The target is a crAss001_48 related protein from Burkholderia.

Target sequence: MTVANRPDYQQRVIDEREQLAERLVSLERFVASQKFMELHRCDRFLLSAQLGAMKQYEQLLQERIWRFE

Starting nanobody, numbered sequentially along the chain: EVQLVESGGGLVQPGGSLRLSCAASGRTFSIGAMAWFRQAPGQEREFVAGITLSGRRILYADSVRGRFTNSRDNSKNTLYLQMNSLRAEDTAVYYCAAADSAVVRLIVEPSNIDYWGQGTLVTVSS

All structures and shifts in binding described here are computed predictions, not measurements.

## Candidate 1

F29->Y, G32->R, G55->Y and L106->Y together give a poorer predicted binder than the starting nanobody, which remains the working design. There, F29 in CDR1 rests against the target's W66 and E69, and L106 in CDR3 against target V25. Every replacement is larger, so crowding is plausible, but the candidate's pose is too uncertain to confirm it.

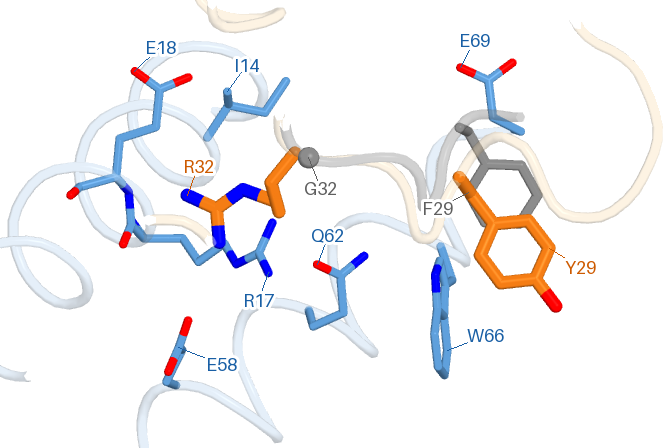
F29->Y and G32->R on the earlier pose near target R17, W66 and E69, with old side chains gray, new ones orange and target residues blue. Throughout, dashed lines are the polar contacts of just the one model drawn; the text counts only contacts that most of the models share.

## Candidate 2

With G32->Q, L53->H, R57->N and D100->E, computed binding goes down. In the working design's CDR2, L53 lies against target I14 and R57 forms a salt bridge with target E22. Histidine is less hydrophobic than leucine and asparagine is uncharged, so both contacts may suffer, though no reliable pose emerges.

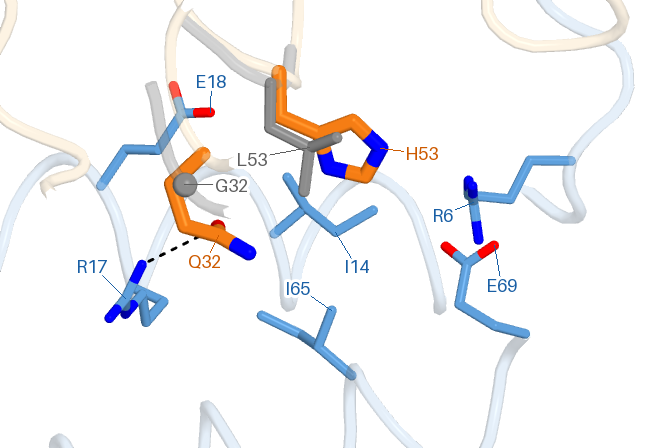
L53->H and G32->Q near target I14, R17 and E18.

## Candidate 3

D100->F alone leaves predicted binding essentially unchanged and is not kept. D100, in CDR3, hydrogen bonds to target R17 through its backbone, which a different side chain could preserve. Where the new ring sits is unresolved.

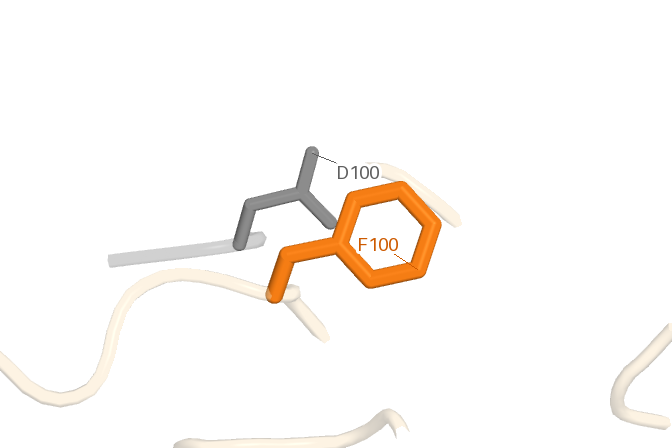
D100->F, with no target residue close enough to draw.

## Candidate 4

After G55->S, the nanobody ranks about the same, and the working design stands. This CDR2 glycine only grazes target M1, so there is little contact to lose. The model cannot place the serine with confidence.

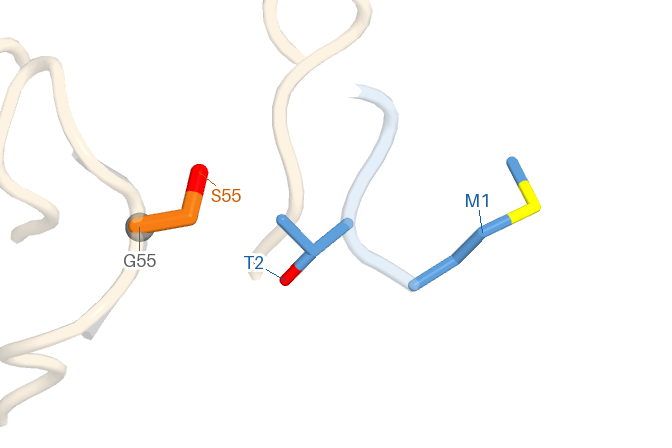
G55->S beside target M1 and T2.

## Candidate 5

The set S30->T, T52->I, S101->G and R105->E is predicted to bind more weakly. In the working design, S30 touches target W66, T52 sits against target E18, and R105 pairs with target E22. The changes could put a hydrophobic group beside one glutamate and a negative charge beside the other, but without a dependable pose the cause stays open.

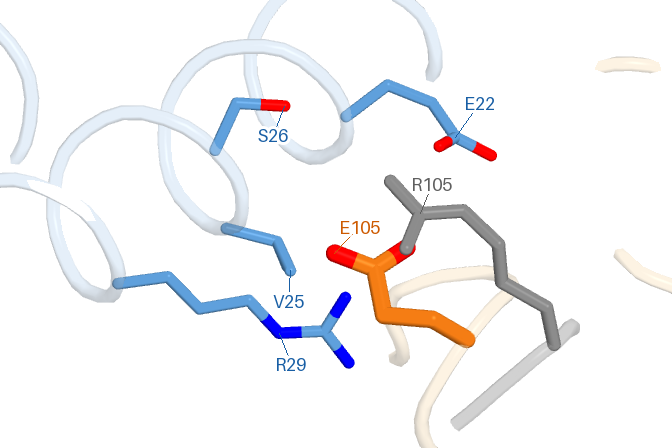
R105->E on the earlier pose near target E22, V25 and R29.

## Candidate 6

F29->L, I31->N, R57->T and I107->L make a better predicted binder, which becomes the working design. In CDR1, I31 has no lasting contact, whereas N31 lies against target W66 and makes a backbone hydrogen bond to target R17. Position 29 loses its packing on target W66 and E69, position 57 loses its salt bridge to target E22, and position 107 stays out of contact. The new contacts at N31 may outweigh these losses, although no change is tested separately.

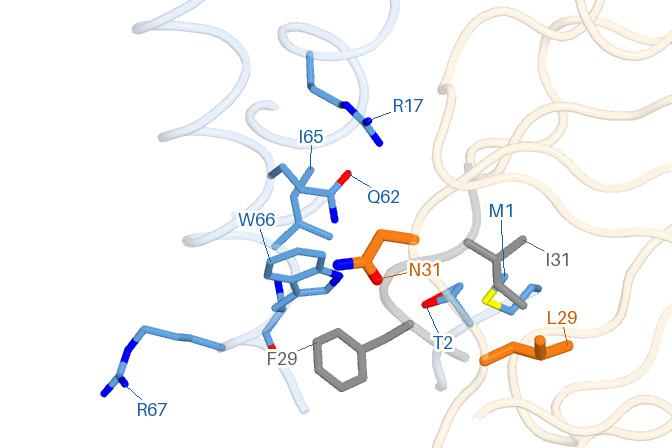
I31->N and F29->L near target R17, Q62 and W66.

## Candidate 7

Predicted binding is sharply reduced by R27->S, T28->M, D100->E and L106->I. Beforehand, R27 only brushes target E69, L106 only brushes target V25, T28 has no steady partner, and D100 bonds to target R17 through its backbone. These contacts do not explain so large a drop, and the new pose is uncertain.

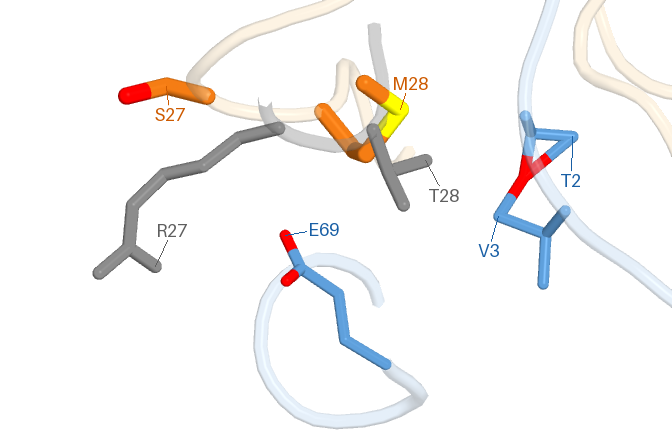
T28->M and R27->S on the earlier pose near target T2, V3 and E69.

## Candidate 8

The single change S30->D ranks far worse. S30 has no persistent contact in the working design, but this part of CDR1 lies near the target's W66 and E69. A larger, charged side chain may be hard to accommodate beside that ring and glutamate, though no trustworthy pose shows this.

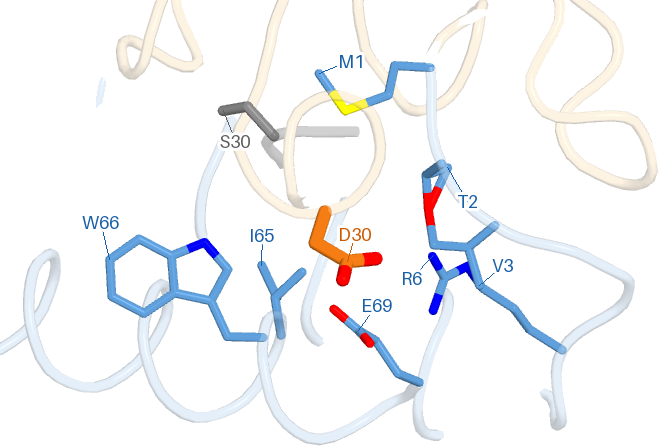
S30->D on the earlier pose near target I65, W66 and E69.

## Candidate 9

With T28->Y, R56->K, T57->K and D100->F, predicted binding is improved, and all four changes carry forward. Y28 and F100 both gain packing against target W66, whose broad ring suits aromatic partners, and F100 retains the backbone bond to target R17. K57 restores the salt bridge to target E22, while K56 keeps the one R56 makes with target D15. The binder's N31 also gains a hydrogen bond to the backbone of target Q62.

D100->F is neutral alone in candidate 3, so either it depends on its new surroundings or the other changes supply the gain.

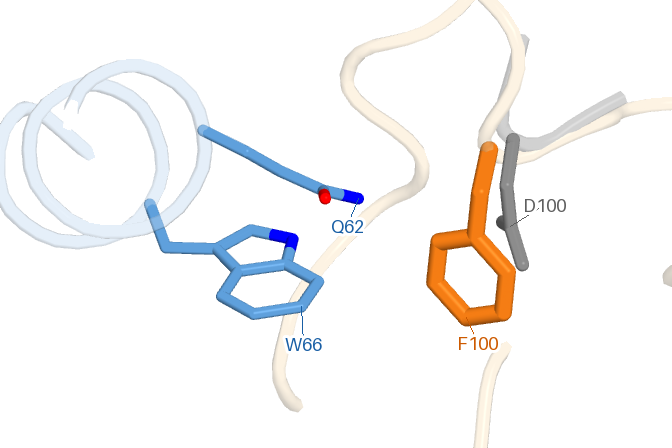
D100->F near target Q62 and W66.

## Candidate 10

R105->D makes no real difference to predicted binding, so the arginine stays. R105 in CDR3 forms a salt bridge with target E22, while D105 has no stable contact. That bridge appears dispensable here, perhaps because the binder's K57 pairs with the same glutamate.

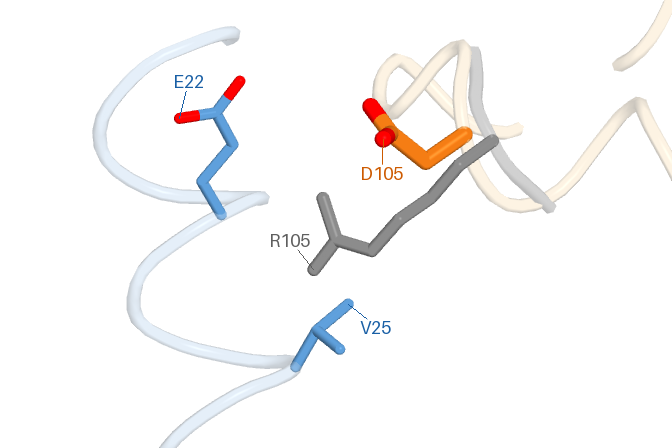
R105->D near target E22 and V25.

## Candidate 11

Combining N31->P, T52->I, K57->E and S101->D sends computed binding steeply down. In the working design, N31 hydrogen bonds to target R17 and Q62 and packs against I65 and W66. Proline can donate no hydrogen bond, and K57->E reverses a charge facing target E22. Either could hurt, but the pose is too doubtful to tell.

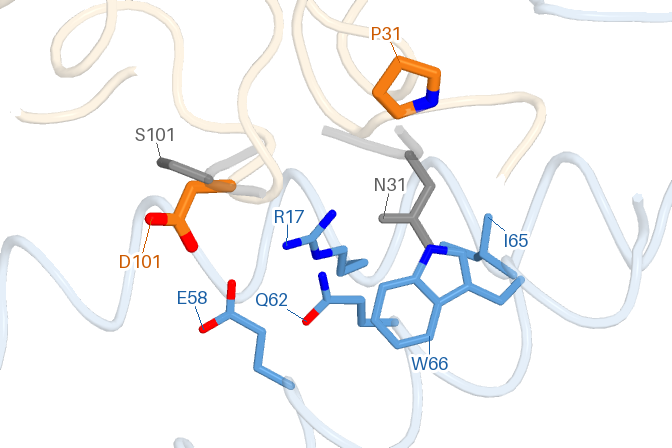
N31->P and S101->D on the earlier pose near target R17, Q62 and W66.

## Candidate 12

Y28->T, K56->R, K57->T and R105->E yield a poorer predicted binder. Position 28 loses its packing on target W66, and N31 its bond to target Q62. R56 still pairs with target D15, but neither T57 nor E105 can form a salt bridge with target E22. Compared with candidate 10, this suggests that E22 needs some positive partner, though the missing tyrosine could equally account for the drop.

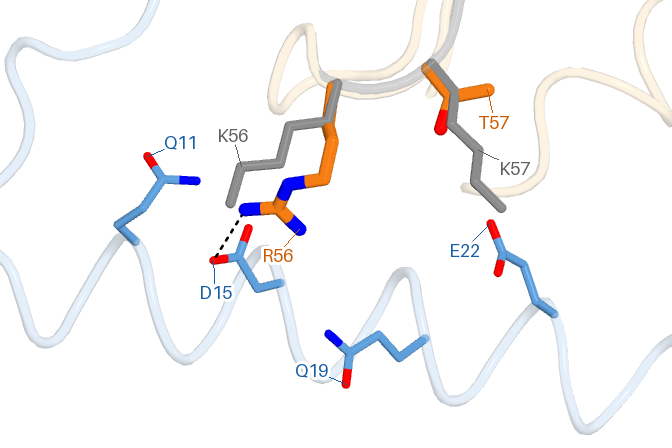
K56->R and K57->T near target D15 and E22.

## Candidate 13

On its own, L29->T is predicted to bind much more tightly, giving a new working design. L29 makes a backbone hydrogen bond to target W66. T29 instead bonds to E69, the target's last residue, through both its backbone and its hydroxyl.

The neighbors rearrange too. The backbones of Y28 and S30 gain bonds to target E69, and that of S30 also to target Q62, while N31 gives up its bonds to target R17 and Q62 and its packing on I65. A small polar residue seems to let CDR1 settle around the acidic chain end in a way that leucine and phenylalanine do not.

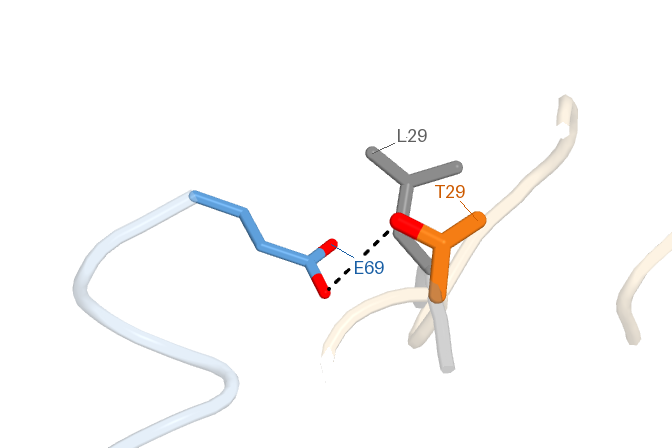
L29->T beside target E69.

## Candidate 14

With S30->K, G32->W, S54->H and R105->H, the nanobody ranks far worse. In the working design, S30 hydrogen bonds to target E69 and S54 to target E18, each through backbone and side chain, while G32 skims target R17, E18 and Q62. Bulkier residues may not fit these close approaches, though the model settles on no clear pose.

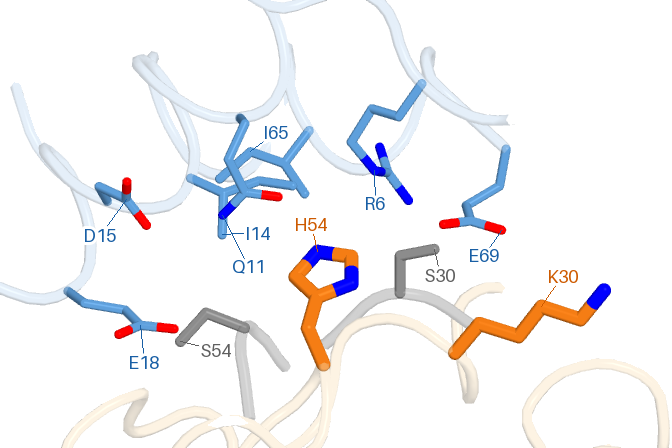
S54->H and S30->K near target D15, E18 and E69.

## Candidate 15

Y28->T, F100->D, R105->S and P110->E greatly reduce predicted binding. T28 only grazes target W66, D100 no longer packs against it, and S105 drops the salt bridge to target E22. Position 110 stays out of contact.

The backbone bonds from T29 and S30 to target E69 also vanish, and N31 returns to its earlier partners. The aromatic pair may therefore help hold CDR1 in its new arrangement.

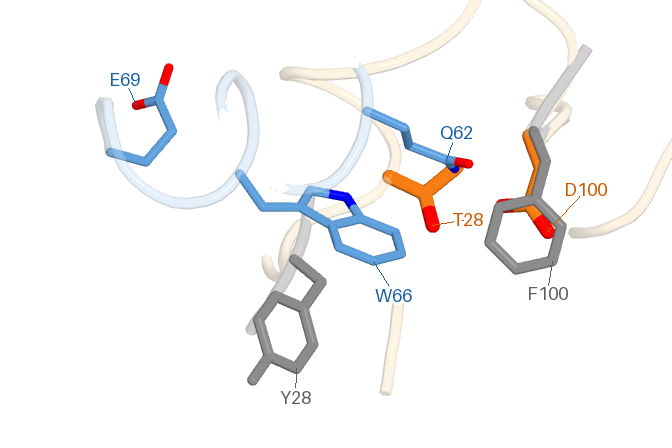
F100->D and Y28->T near target Q62, W66 and E69.

## Candidate 16

A much poorer predicted binder results from Y28->H, S30->R, A102->D and V103->I. H28 keeps the tyrosine's contacts, while R30 keeps backbone bonds but lacks the serine's side-chain bond to target E69. In CDR3, A102 fits against target R17 and E18, whereas D102 brings a negative charge close to E18, a likely repulsion. I103 still touches target A21 and V25 but leaves E22. Elsewhere, F100 comes off target W66 and S54 loses its backbone bond to target E18, so the damage may be shared.

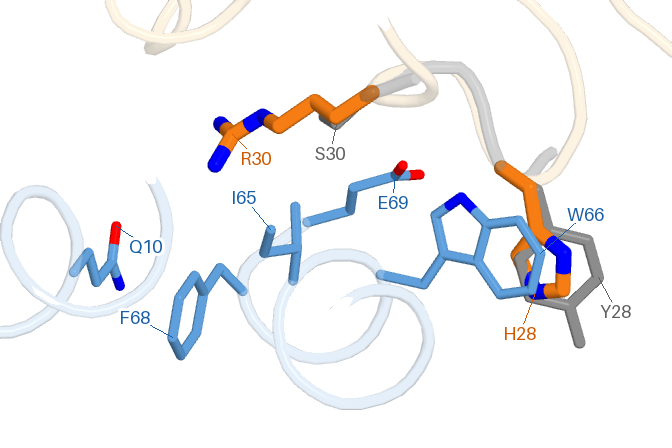
S30->R and Y28->H near target W66 and E69.

## Candidate 17

Computed binding goes down heavily with G32->L, T52->D, K57->Q and R105->S. T52 hydrogen bonds to target E18 in the working design, and aspartate would put like charges together there. Both positive partners of target E22 are also removed. These explanations are tentative, since the candidate cannot be placed reliably.

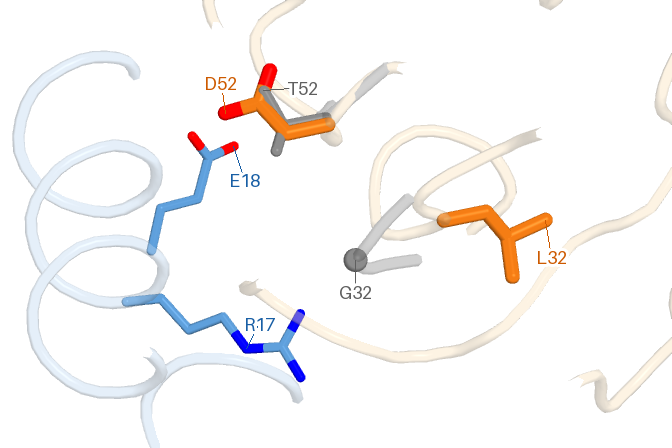
G32->L and T52->D on the earlier pose near target R17 and E18.

## Candidate 18

R27->L, N31->T, S101->D and R105->N are predicted to weaken binding substantially. N31 hydrogen bonds to target W66 in the working design, and the shorter threonine may not reach. R27 and S101 make only glancing contact with target E69 and R17, respectively, while R105 pairs with target E22. The new pose is unresolved, leaving the cause unclear.

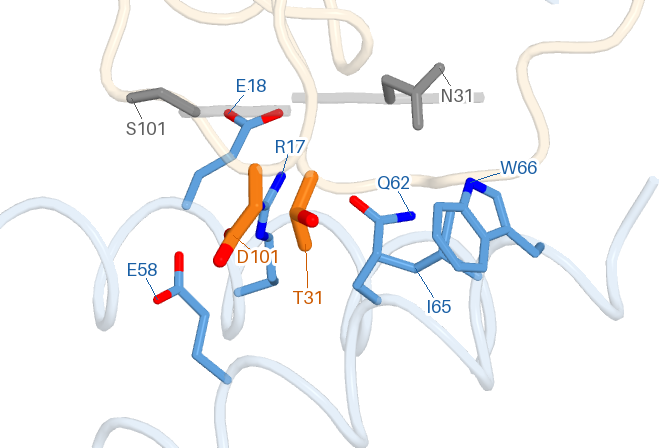
N31->T and S101->D on the earlier pose near target R17, Q62 and W66.

## Candidate 19

The nanobody carrying I51->F, L53->V, S54->P and S101->P ranks much worse. In the working design, L53 leans on target I14, and the backbones of L53 and S54 both bond to target E18. Proline at 54 removes the backbone NH and the hydroxyl, and valine shortens the reach toward I14. CDR2 may lose its hold, although no firm pose confirms it.

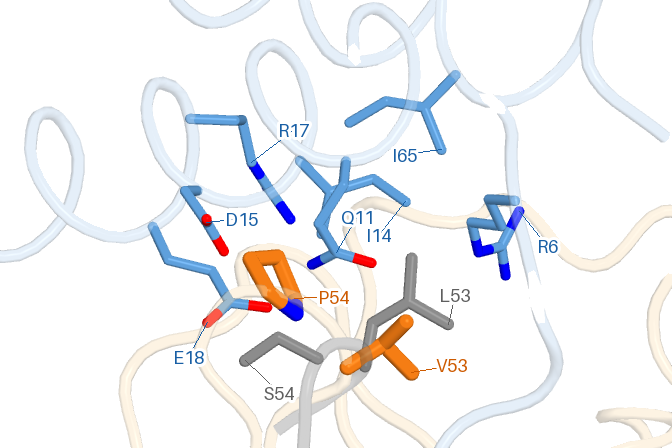
S54->P and L53->V on the earlier pose near target I14 and E18.

## What the predictions favor

The best design is candidate 13, a far better predicted binder than the start, with a modelled interface of moderate confidence. It carries T28->Y, F29->T, I31->N, R56->K, R57->K, D100->F and I107->L.

Final sequence: EVQLVESGGGLVQPGGSLRLSCAASGRYTSNGAMAWFRQAPGQEREFVAGITLSGKKILYADSVRGRFTNSRDNSKNTLYLQMNSLRAEDTAVYYCAAAFSAVVRLLVEPSNIDYWGQGTLVTVSS

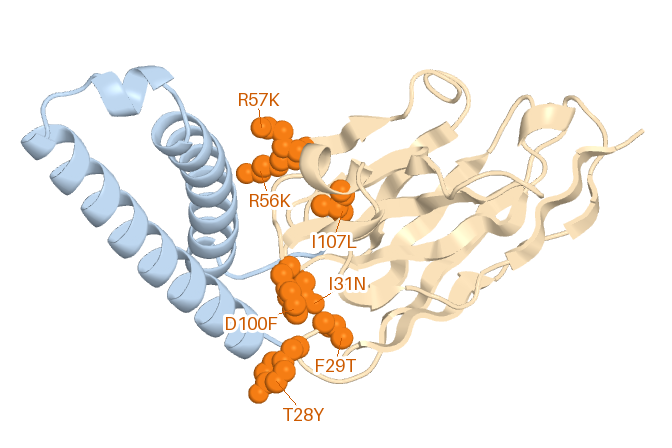
The final complex, with the target pale blue, the binder pale orange and side chains that differ from the start as orange spheres.

Near the target's C-terminus, the predictions favor small hydroxyl-bearing residues at binder positions 29 and 30 to hydrogen bond with E69. Threonine at 29 is the only gain traced to a single change. Target W66 is best served by aromatic residues at binder positions 28 and 100, with asparagine at 31.

Along the target's acidic helix, the favored binder offers T52 and S54 as hydrogen-bond donors to E18, L53 against I14, and positive charges at 56 and 57 for D15 and E22. Compact hydrophobic residues suit CDR3, with A102 against target R17 and E18, and V103 against target A21 and V25. The charge at binder position 105 appears optional when K57 is present.

The predictions argue most directly against aspartate at binder position 30. On weaker evidence from combined changes, they also disfavor bulk at 32, proline at the hydrogen-bonding positions 31 and 54, and acidic side chains at 52, 57 and 102, where they would face the target's glutamates.